Substitutions in a nanobody against a UPF0033 domain-containing protein

The target was a UPF0033 domain-containing protein from the Terrabacteria group.

Target sequence: MIKVNAMGDACPIPVIKTKNAIREMNGAGQVEVLVDNEIAVQNLTKMAKQKGYQCQSEKISDDEYKVMITVPEGNKSAAADQDAAMNAAREGAAHESEGAAGTAGETAGEDAGQTACLPDSRKKKKIVVLRSGKMGEGNDELGAVLMKGFIYALTELDNLPETILLYNGGAPLSCEGSDSLEDLKTLEAQGVEIMTCGTCLNYYGLSDKLAVGTVTNMYAIAEKMSEADTIICP

Starting nanobody (VHH), numbered sequentially rather than by an antibody scheme: EVQLVESGGGVVQPGRSLRLSCAASGFSIKFFTMHWVRQAPGKGLEWIGNINGRGNTEYNPSLKSLVTISRDDSTNTLYLQMNSLRAEDTAIYYCARPDNDTLELAYWGKGTLVTVSS

Modelled complex:
Amino acid sequence: MIKVNAMGDACPIPVIKTKNAIREMNGAGQVEVLVDNEIAVQNLTKMAKQKGYQCQSEKISDDEYKVMITVPEGNKSAAADQDAAMNAAREGAAHESEGAAGTAGETAGEDAGQTACLPDSRKKKKIVVLRSGKMGEGNDELGAVLMKGFIYALTELDNLPETILLYNGGAPLSCEGSDSLEDLKTLEAQGVEIMTCGTCLNYYGLSDKLAVGTVTNMYAIAEKMSEADTIICP
Amino acid sequence: EVQLVESGGGVVQPGRSLRLSCAASGFSIKFFTMHWVRQAPGKGLEWIGNINGRGNTEYNPSLKSLVTISRDDSTNTLYLQMNSLRAEDTAIYYCARPDNDTLELAYWGKGTLVTVSS
Repeated sequence: MIKVNAMGDACPIPVIKTKNAIREMNGAGQVEVLVDNEIAVQNLTKMAKQKGYQCQSEKISDDEYKVMITVPEGNKSAAADQDAAMNAAREGAAHESEGAAGTAGETAGEDAGQTACLPDSRKKKKIVVLRSGKMGEGNDELGAVLMKGFIYALTELDNLPETILLYNGGAPLSCEGSDSLEDLKTLEAQGVEIMTCGTCLNYYGLSDKLAVGTVTNMYAIAEKMSEADTIICP
Repeated sequence: EVQLVESGGGVVQPGRSLRLSCAASGFSIKFFTMHWVRQAPGKGLEWIGNINGRGNTEYNPSLKSLVTISRDDSTNTLYLQMNSLRAEDTAIYYCARPDNDTLELAYWGKGTLVTVSS
């Protein structure tokens, strides 16, 4: 078992350290990774799932997590990656890695819950789509103030949205440093599903700074929007 | 098909400067945070830094004074400028792109070798 200490490390260092440890195992085994935030745990879990490794995580304290990755016997990629890294220096010849980045969205289709005892008991699906850090168009500073106020007002509604989707200019709102972060956390604690576009997080360099909700993809966003009865887009 | 091709490596004398290029195809680099990573002989991968879609950069603190990352969106090319090269900068240099679903660095070039030697 190889132990990796990535406490205090920013993206992408925890993943790089973990890939290095797996490469050094050169076969089946276990890697234990220490990280200090949930986003690092999510990224390591997704990397393990993509590679076919088993992955378990444990919260040790408020700012300490342990991620255990089990590389199964017969997994072929570690030695090939090591050889490619060492040999590329000499040739620059193409070694085609598996080029498929097409990780499907993790979101299983969840159905609208239905109560069977009413003629039309289907619960209306209301979602909020935050595509910008500013509410409306006009003055940017005023728009930012208005967006903060809008998100706060959502926390006060009797009928909360089922889901909040964030993409493009809205993606930073769910990340470290957002003035709306505490209100979004309140909404999540009240049962609101909060999902932020991974493409947008990558664009902004915020992949390790998501502080509320989960990462989603365009398939899940399109599905949620298509299934909604009401879409609020401030 | 996503492809990344590094170039500009070679043998260089200590104290000199070198600029590496990463030609990207199959996607537009302007929509991603692009990374540079290096691997010295017999050592693990070392992150150098990144440049996000807005052009803002972030660097490994130990390398910050020695490197500059830039890009040219019109040629879809990422650059790494390295100054005051030392023997310990001898490494294979890779550019890398994250995956939008897992957010890990999933796409790598084959690397370009830089050898700092007199």

All structures and binding changes were predictions, not measurements, reflecting how a model judged each variant's interface.

The first mutant, N100D+D101E+L103G in CDR3, lowered computed binding. In the starting binder, Asn100 hydrogen-bonded to target Thr199 and Asn202, Asp101 grazed target Val215 and Asn217, and Leu103 rested against target Gly198, Ser207 and Val215. The mutant could not be placed reliably, and the three effects could not be separated.

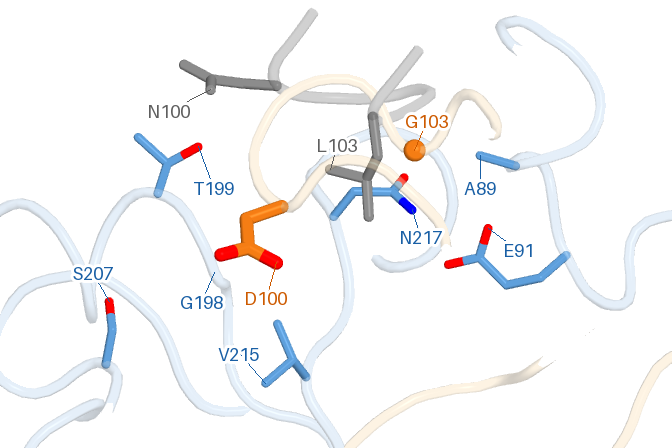
L103G and N100D with target Ala89, Glu91, Gly198, Thr199, Ser207, Val215 and Asn217, showing old side chains in gray, new ones in orange and target residues in blue. In every panel, a dashed line is a polar contact in that particular model; the text counts only contacts that most of the models share.

F31Y in CDR1 had a negative predicted effect. Binder Phe31 had lain against target Tyr203. The added hydroxyl may have suited this aromatic contact poorly, but the mutant's position was too uncertain to confirm that.

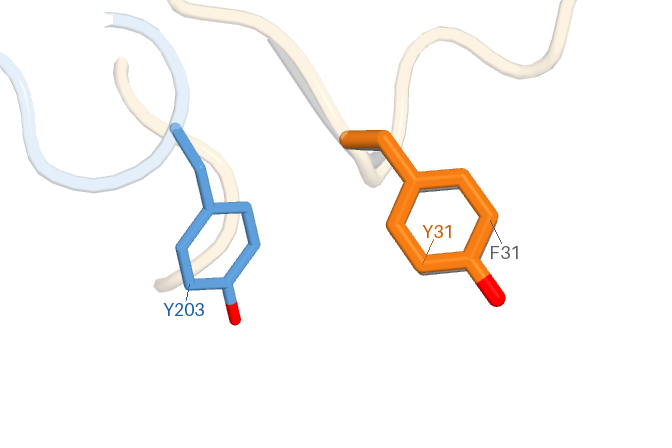
F31Y beside target Tyr203, with the mutant laid onto the earlier design's pose.

With R54P in CDR2, computed binding went up sharply, and this mutant replaced the starting design as the incumbent. Arginine and proline both contacted target Tyr203 and Tyr204. Proline may have helped by stiffening the loop and offering the tyrosines a compact nonpolar ring in place of a flexible, charged chain.

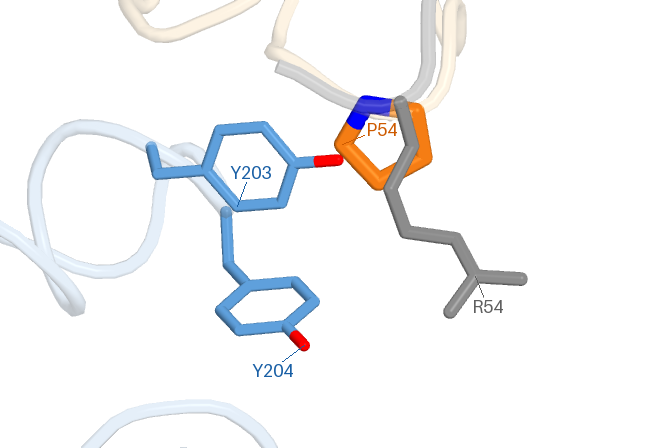
R54P beside target Tyr203 and Tyr204.

F32Y in CDR1 left computed binding essentially unchanged and was not kept. Either ring only brushed target Asn202 and Tyr203, so the hydroxyl probably had little to add or disturb.

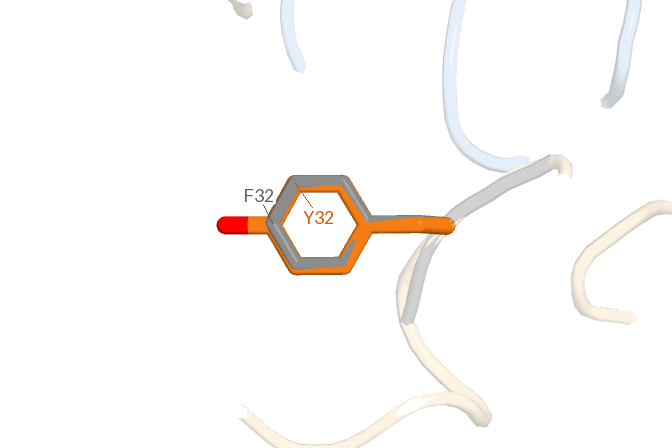
F32Y with the old binder laid onto the new pose and no target residue close enough to draw.

P98A in CDR3 sent computed binding steeply down. Binder Pro98 had sat against target Asn202, and the alanine mutant had no dependable placement. With the rest of the sequence unchanged, proline's rigidity may have helped position the base of CDR3.

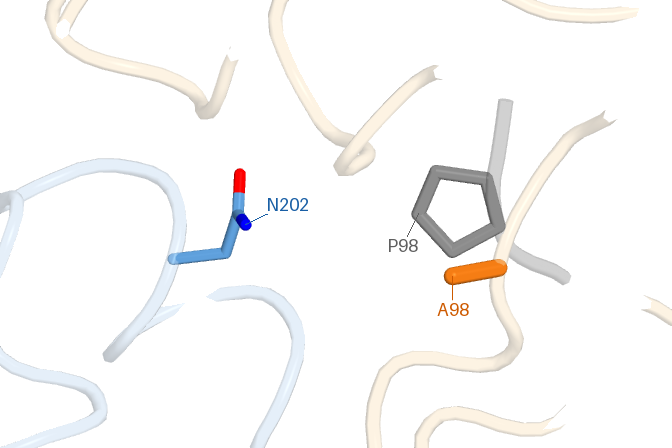
P98A beside target Asn202.

The predicted effect of K30W in CDR1 was strongly negative. Tryptophan leaned on target Tyr203, which lysine had only skimmed, but the binder shifted and its Phe31 lost contact with that tyrosine. The bulky indole appeared to displace an existing aromatic partner.

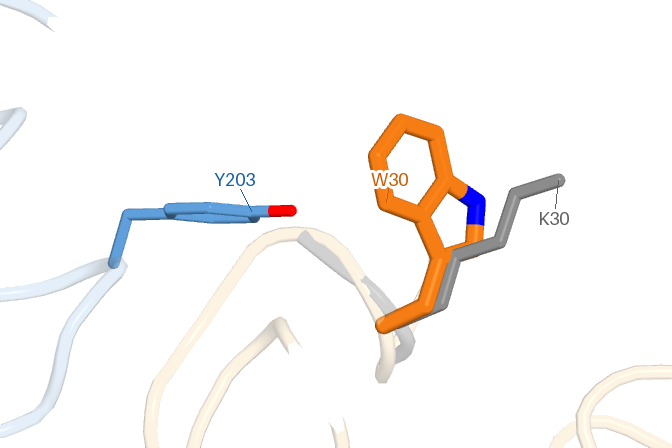
K30W near target Tyr203, with the old binder laid onto the new pose.

For S28E+F32Y+P98A, computed binding dropped substantially. In the incumbent, Ser28 of CDR1 had no consistent partner, Phe32 was marginal and Pro98 met target Asn202. No reliable complex emerged. The earlier single mutants pointed to P98A as the likeliest cause, although S28E was never tested alone.

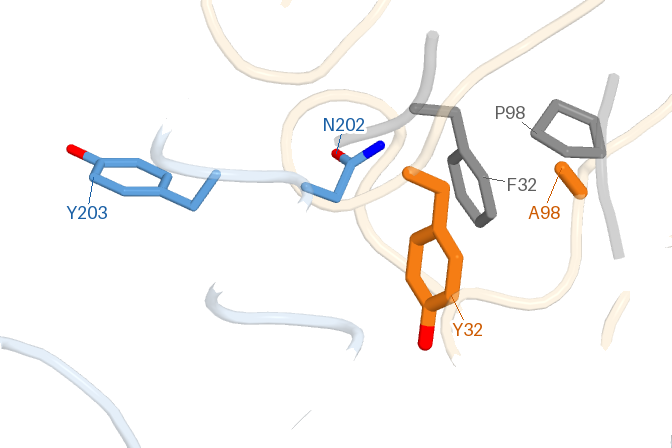
F32Y and P98A with target Asn202 and Tyr203.

F32N+P54I+N100D, spanning all three CDRs, reduced computed binding. Binder Asn32 gained a hydrogen bond to target Asn202, Ile54 retained both tyrosine contacts, and Asp100 still bonded to target Thr199 and Asn202. Target Asn202 also lost a bond to the backbone of binder Asp99 and gained one to that of binder Thr33. These contacts did not explain the decline.

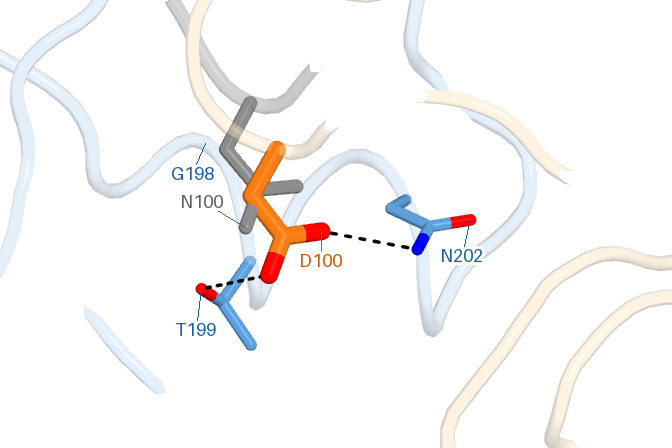
N100D with target Gly198, Thr199 and Asn202.

Computed binding went down with D99E+T102V+L103I in CDR3. Binder Glu99 lacked the backbone bond to target Asn202, Val102 had no stable partner, and Ile103 kept only target Ser207 among leucine's neighbors. The binder moved, bringing its Asp101 against target Asn217 while its Asn100 lost the bonds to target Thr199 and Asn202. Together, these conservative substitutions evidently disturbed the loop's fit.

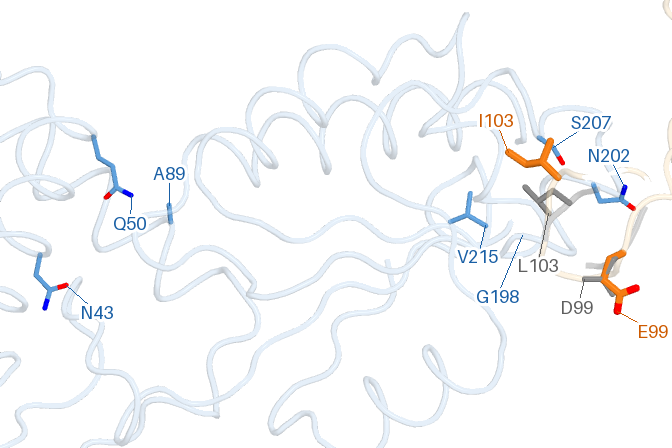
L103I and D99E with target Asn43, Gln50, Ala89, Gly198, Asn202, Ser207 and Val215.

P54I alone had a negative predicted effect. Isoleucine still lay against target Tyr203 and Tyr204, suggesting that proline's advantage in CDR2 came from its ring shape or backbone restraint more than from nonpolar character alone.

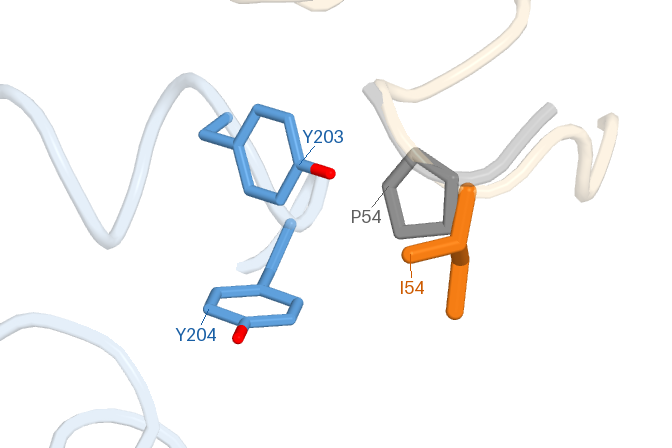
P54I beside target Tyr203 and Tyr204.

T33V in CDR1 caused a large fall in computed binding. Threonine's hydroxyl had hydrogen-bonded to the backbone of target Asn202 and Gly205. Valine, similar in size, touched both residues and preserved the main-chain bond with Asn202, but the side-chain bonds vanished and the binder shifted. The hydroxyl was therefore probably the important feature.

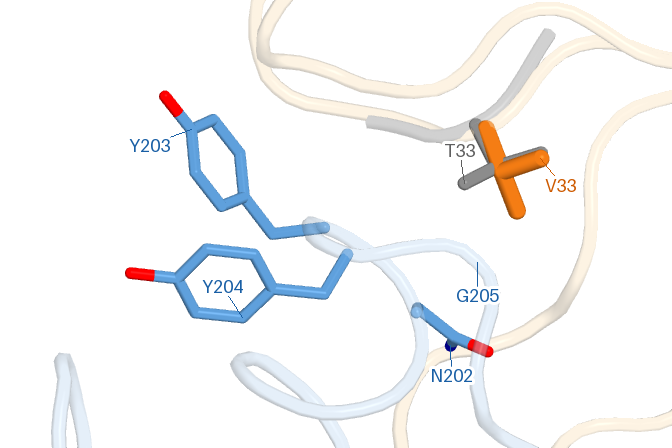
T33V with target Asn202, Tyr203, Tyr204 and Gly205.

On its own, L103G brought computed binding down. Leucine had covered target Gly198, Ser207 and Val215, whereas glycine made only glancing contact with target Cys11, Asn43 and Ser207. The binder repositioned, and its Asn100 exchanged its side-chain hydrogen bonds for a main-chain bond to target Thr199. Leucine's bulk may thus have steadied nearby polar contacts.

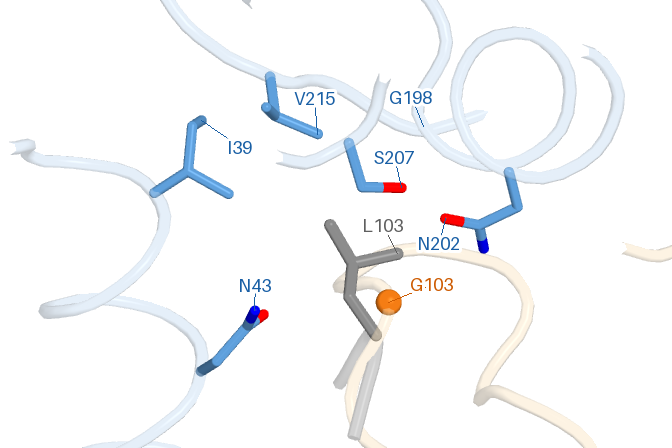
L103G with target Ile39, Asn43, Gly198, Asn202, Ser207 and Val215.

T102Y in CDR3 had a strongly negative predicted effect. Neither residue held a steady target contact, yet binder Asp99 lost its bond to target Asn202, and binder Thr33 bonded differently to that residue. Binder Asn100 now reached target Thr199 through its backbone instead of its side chain. The large ring probably acted indirectly, by reshaping the loop.

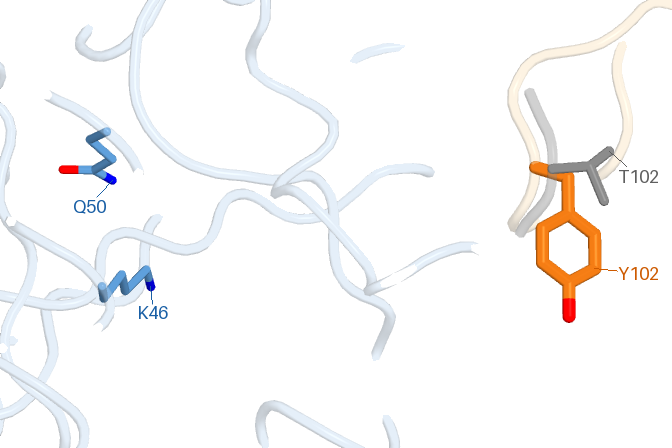
T102Y with target Lys46 and Gln50.

With D99T, computed binding fell far below that of the incumbent. The backbone bond from this CDR3 position to target Asn202 faded to a light touch, the binder moved, and its Asn100 traded side-chain bonds to target Thr199 and Asn202 for backbone bonds to Thr199. Branched threonine may have favored a different loop conformation.

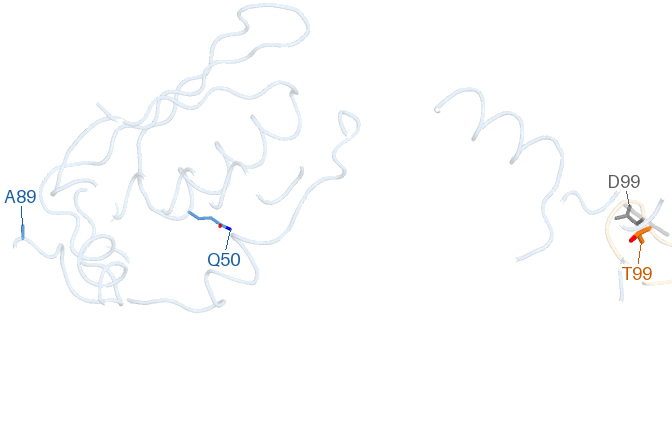
D99T with target Gln50 and Ala89.

N100S+E104F+Y107M in CDR3 decreased computed binding. The shorter Ser100 scarcely reached target Thr199 and lacked asparagine's hydrogen bonds, while binder positions 104 and 107 had no lasting partner before or after. A backbone bond to target Asn202 also passed from binder Asp99 to Thr33. Losing Asn100 was a plausible cause, though it was not isolated.

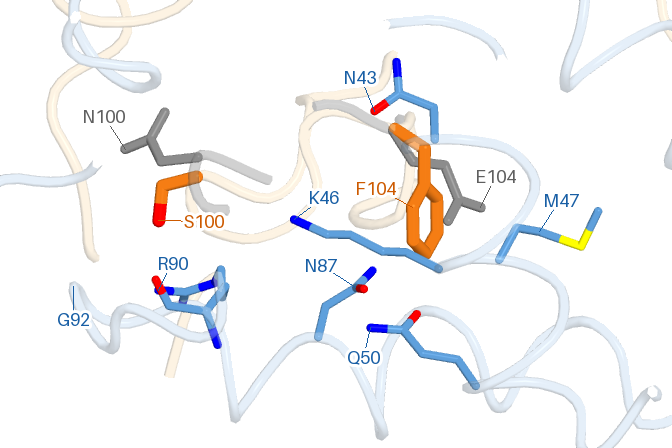
N100S and E104F with target Asn43, Lys46, Met47, Gln50, Asn87, Arg90 and Gly92.

The predicted effect of T102V alone was negative. Valine, like threonine, did not engage the target consistently, but binder Asn100 lost its hold on target Thr199 and Asn202. Taken with T102Y, this suggested that a small polar side chain here helped orient CDR3.

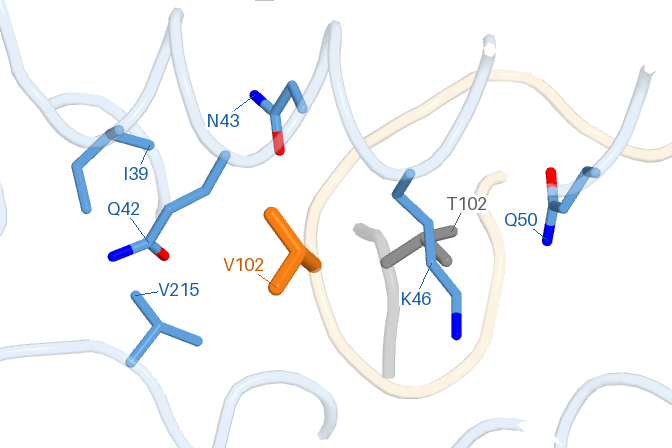
T102V with target Ile39, Gln42, Asn43, Lys46, Gln50 and Val215.

K30G+P98A+E104R raised computed binding and became the incumbent. Binder Gly30 still only grazed target Tyr203, and Arg104, like glutamate, had no steady partner. Ala98, which has the backbone NH that proline lacks, formed a backbone hydrogen bond to target Asn202 as binder Asp99 lost its own. In the shifted complex, binder Thr33 added a bond to target Asn202, and binder Leu103 reached target Leu201. Because P98A alone had been strongly unfavorable, one or both companions probably changed how alanine was accommodated, and the gain belonged to the combination.

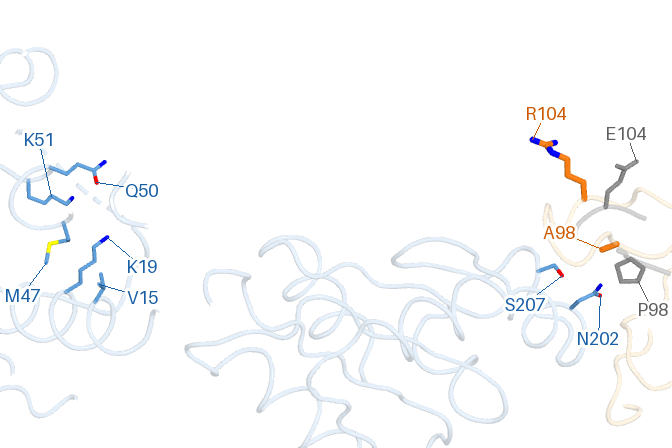
P98A and E104R with target Val15, Lys19, Met47, Gln50, Lys51, Asn202 and Ser207.

The best design overall carried K30G+R54P+P98A+E104R. Its computed binding was far above that of the start, and its interface was predicted with moderate confidence.

Final sequence: EVQLVESGGGVVQPGRSLRLSCAASGFSIGFFTMHWVRQAPGKGLEWIGNINGPGNTEYNPSLKSLVTISRDDSTNTLYLQMNSLRAEDTAIYYCARADNDTLRLAYWGKGTLVTVSS

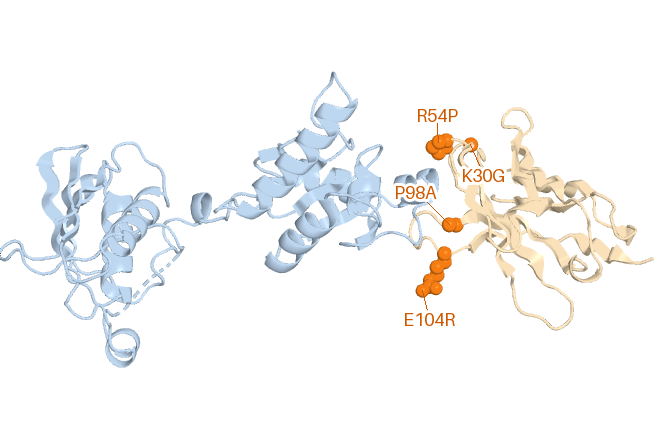
The whole final complex, with the target in pale blue, the binder in pale orange and side chains that differ from the start as orange spheres.

The predictions favored a binder that gripped the target's helical stretch from Gly198 to Tyr204 with all three CDRs. At target Tyr203 and Tyr204, they preferred phenylalanine at binder position 31 and proline at 54, the only substitution that helped on its own. Polar contacts relied on the hydroxyl of binder Thr33, facing target Asn202 and Gly205, and on binder Asn100, facing target Thr199 and Asn202. Binder Leu103 supplied nonpolar bulk against target Gly198, Leu201, Ser207 and Val215. Binder Asn52 and Gly53 bonded to the tyrosines' backbone, and binder Glu58 formed a salt bridge with target Lys209, although these three were never varied.

The predictions disfavored a bulky ring at binder position 30, adding a hydroxyl at 31, removing one at 33 and stripping the side chain at 103. They also favored keeping Asp99 and Thr102, which seemed to support the shape of CDR3, and favored Ala98 only when it came with Gly30 and Arg104.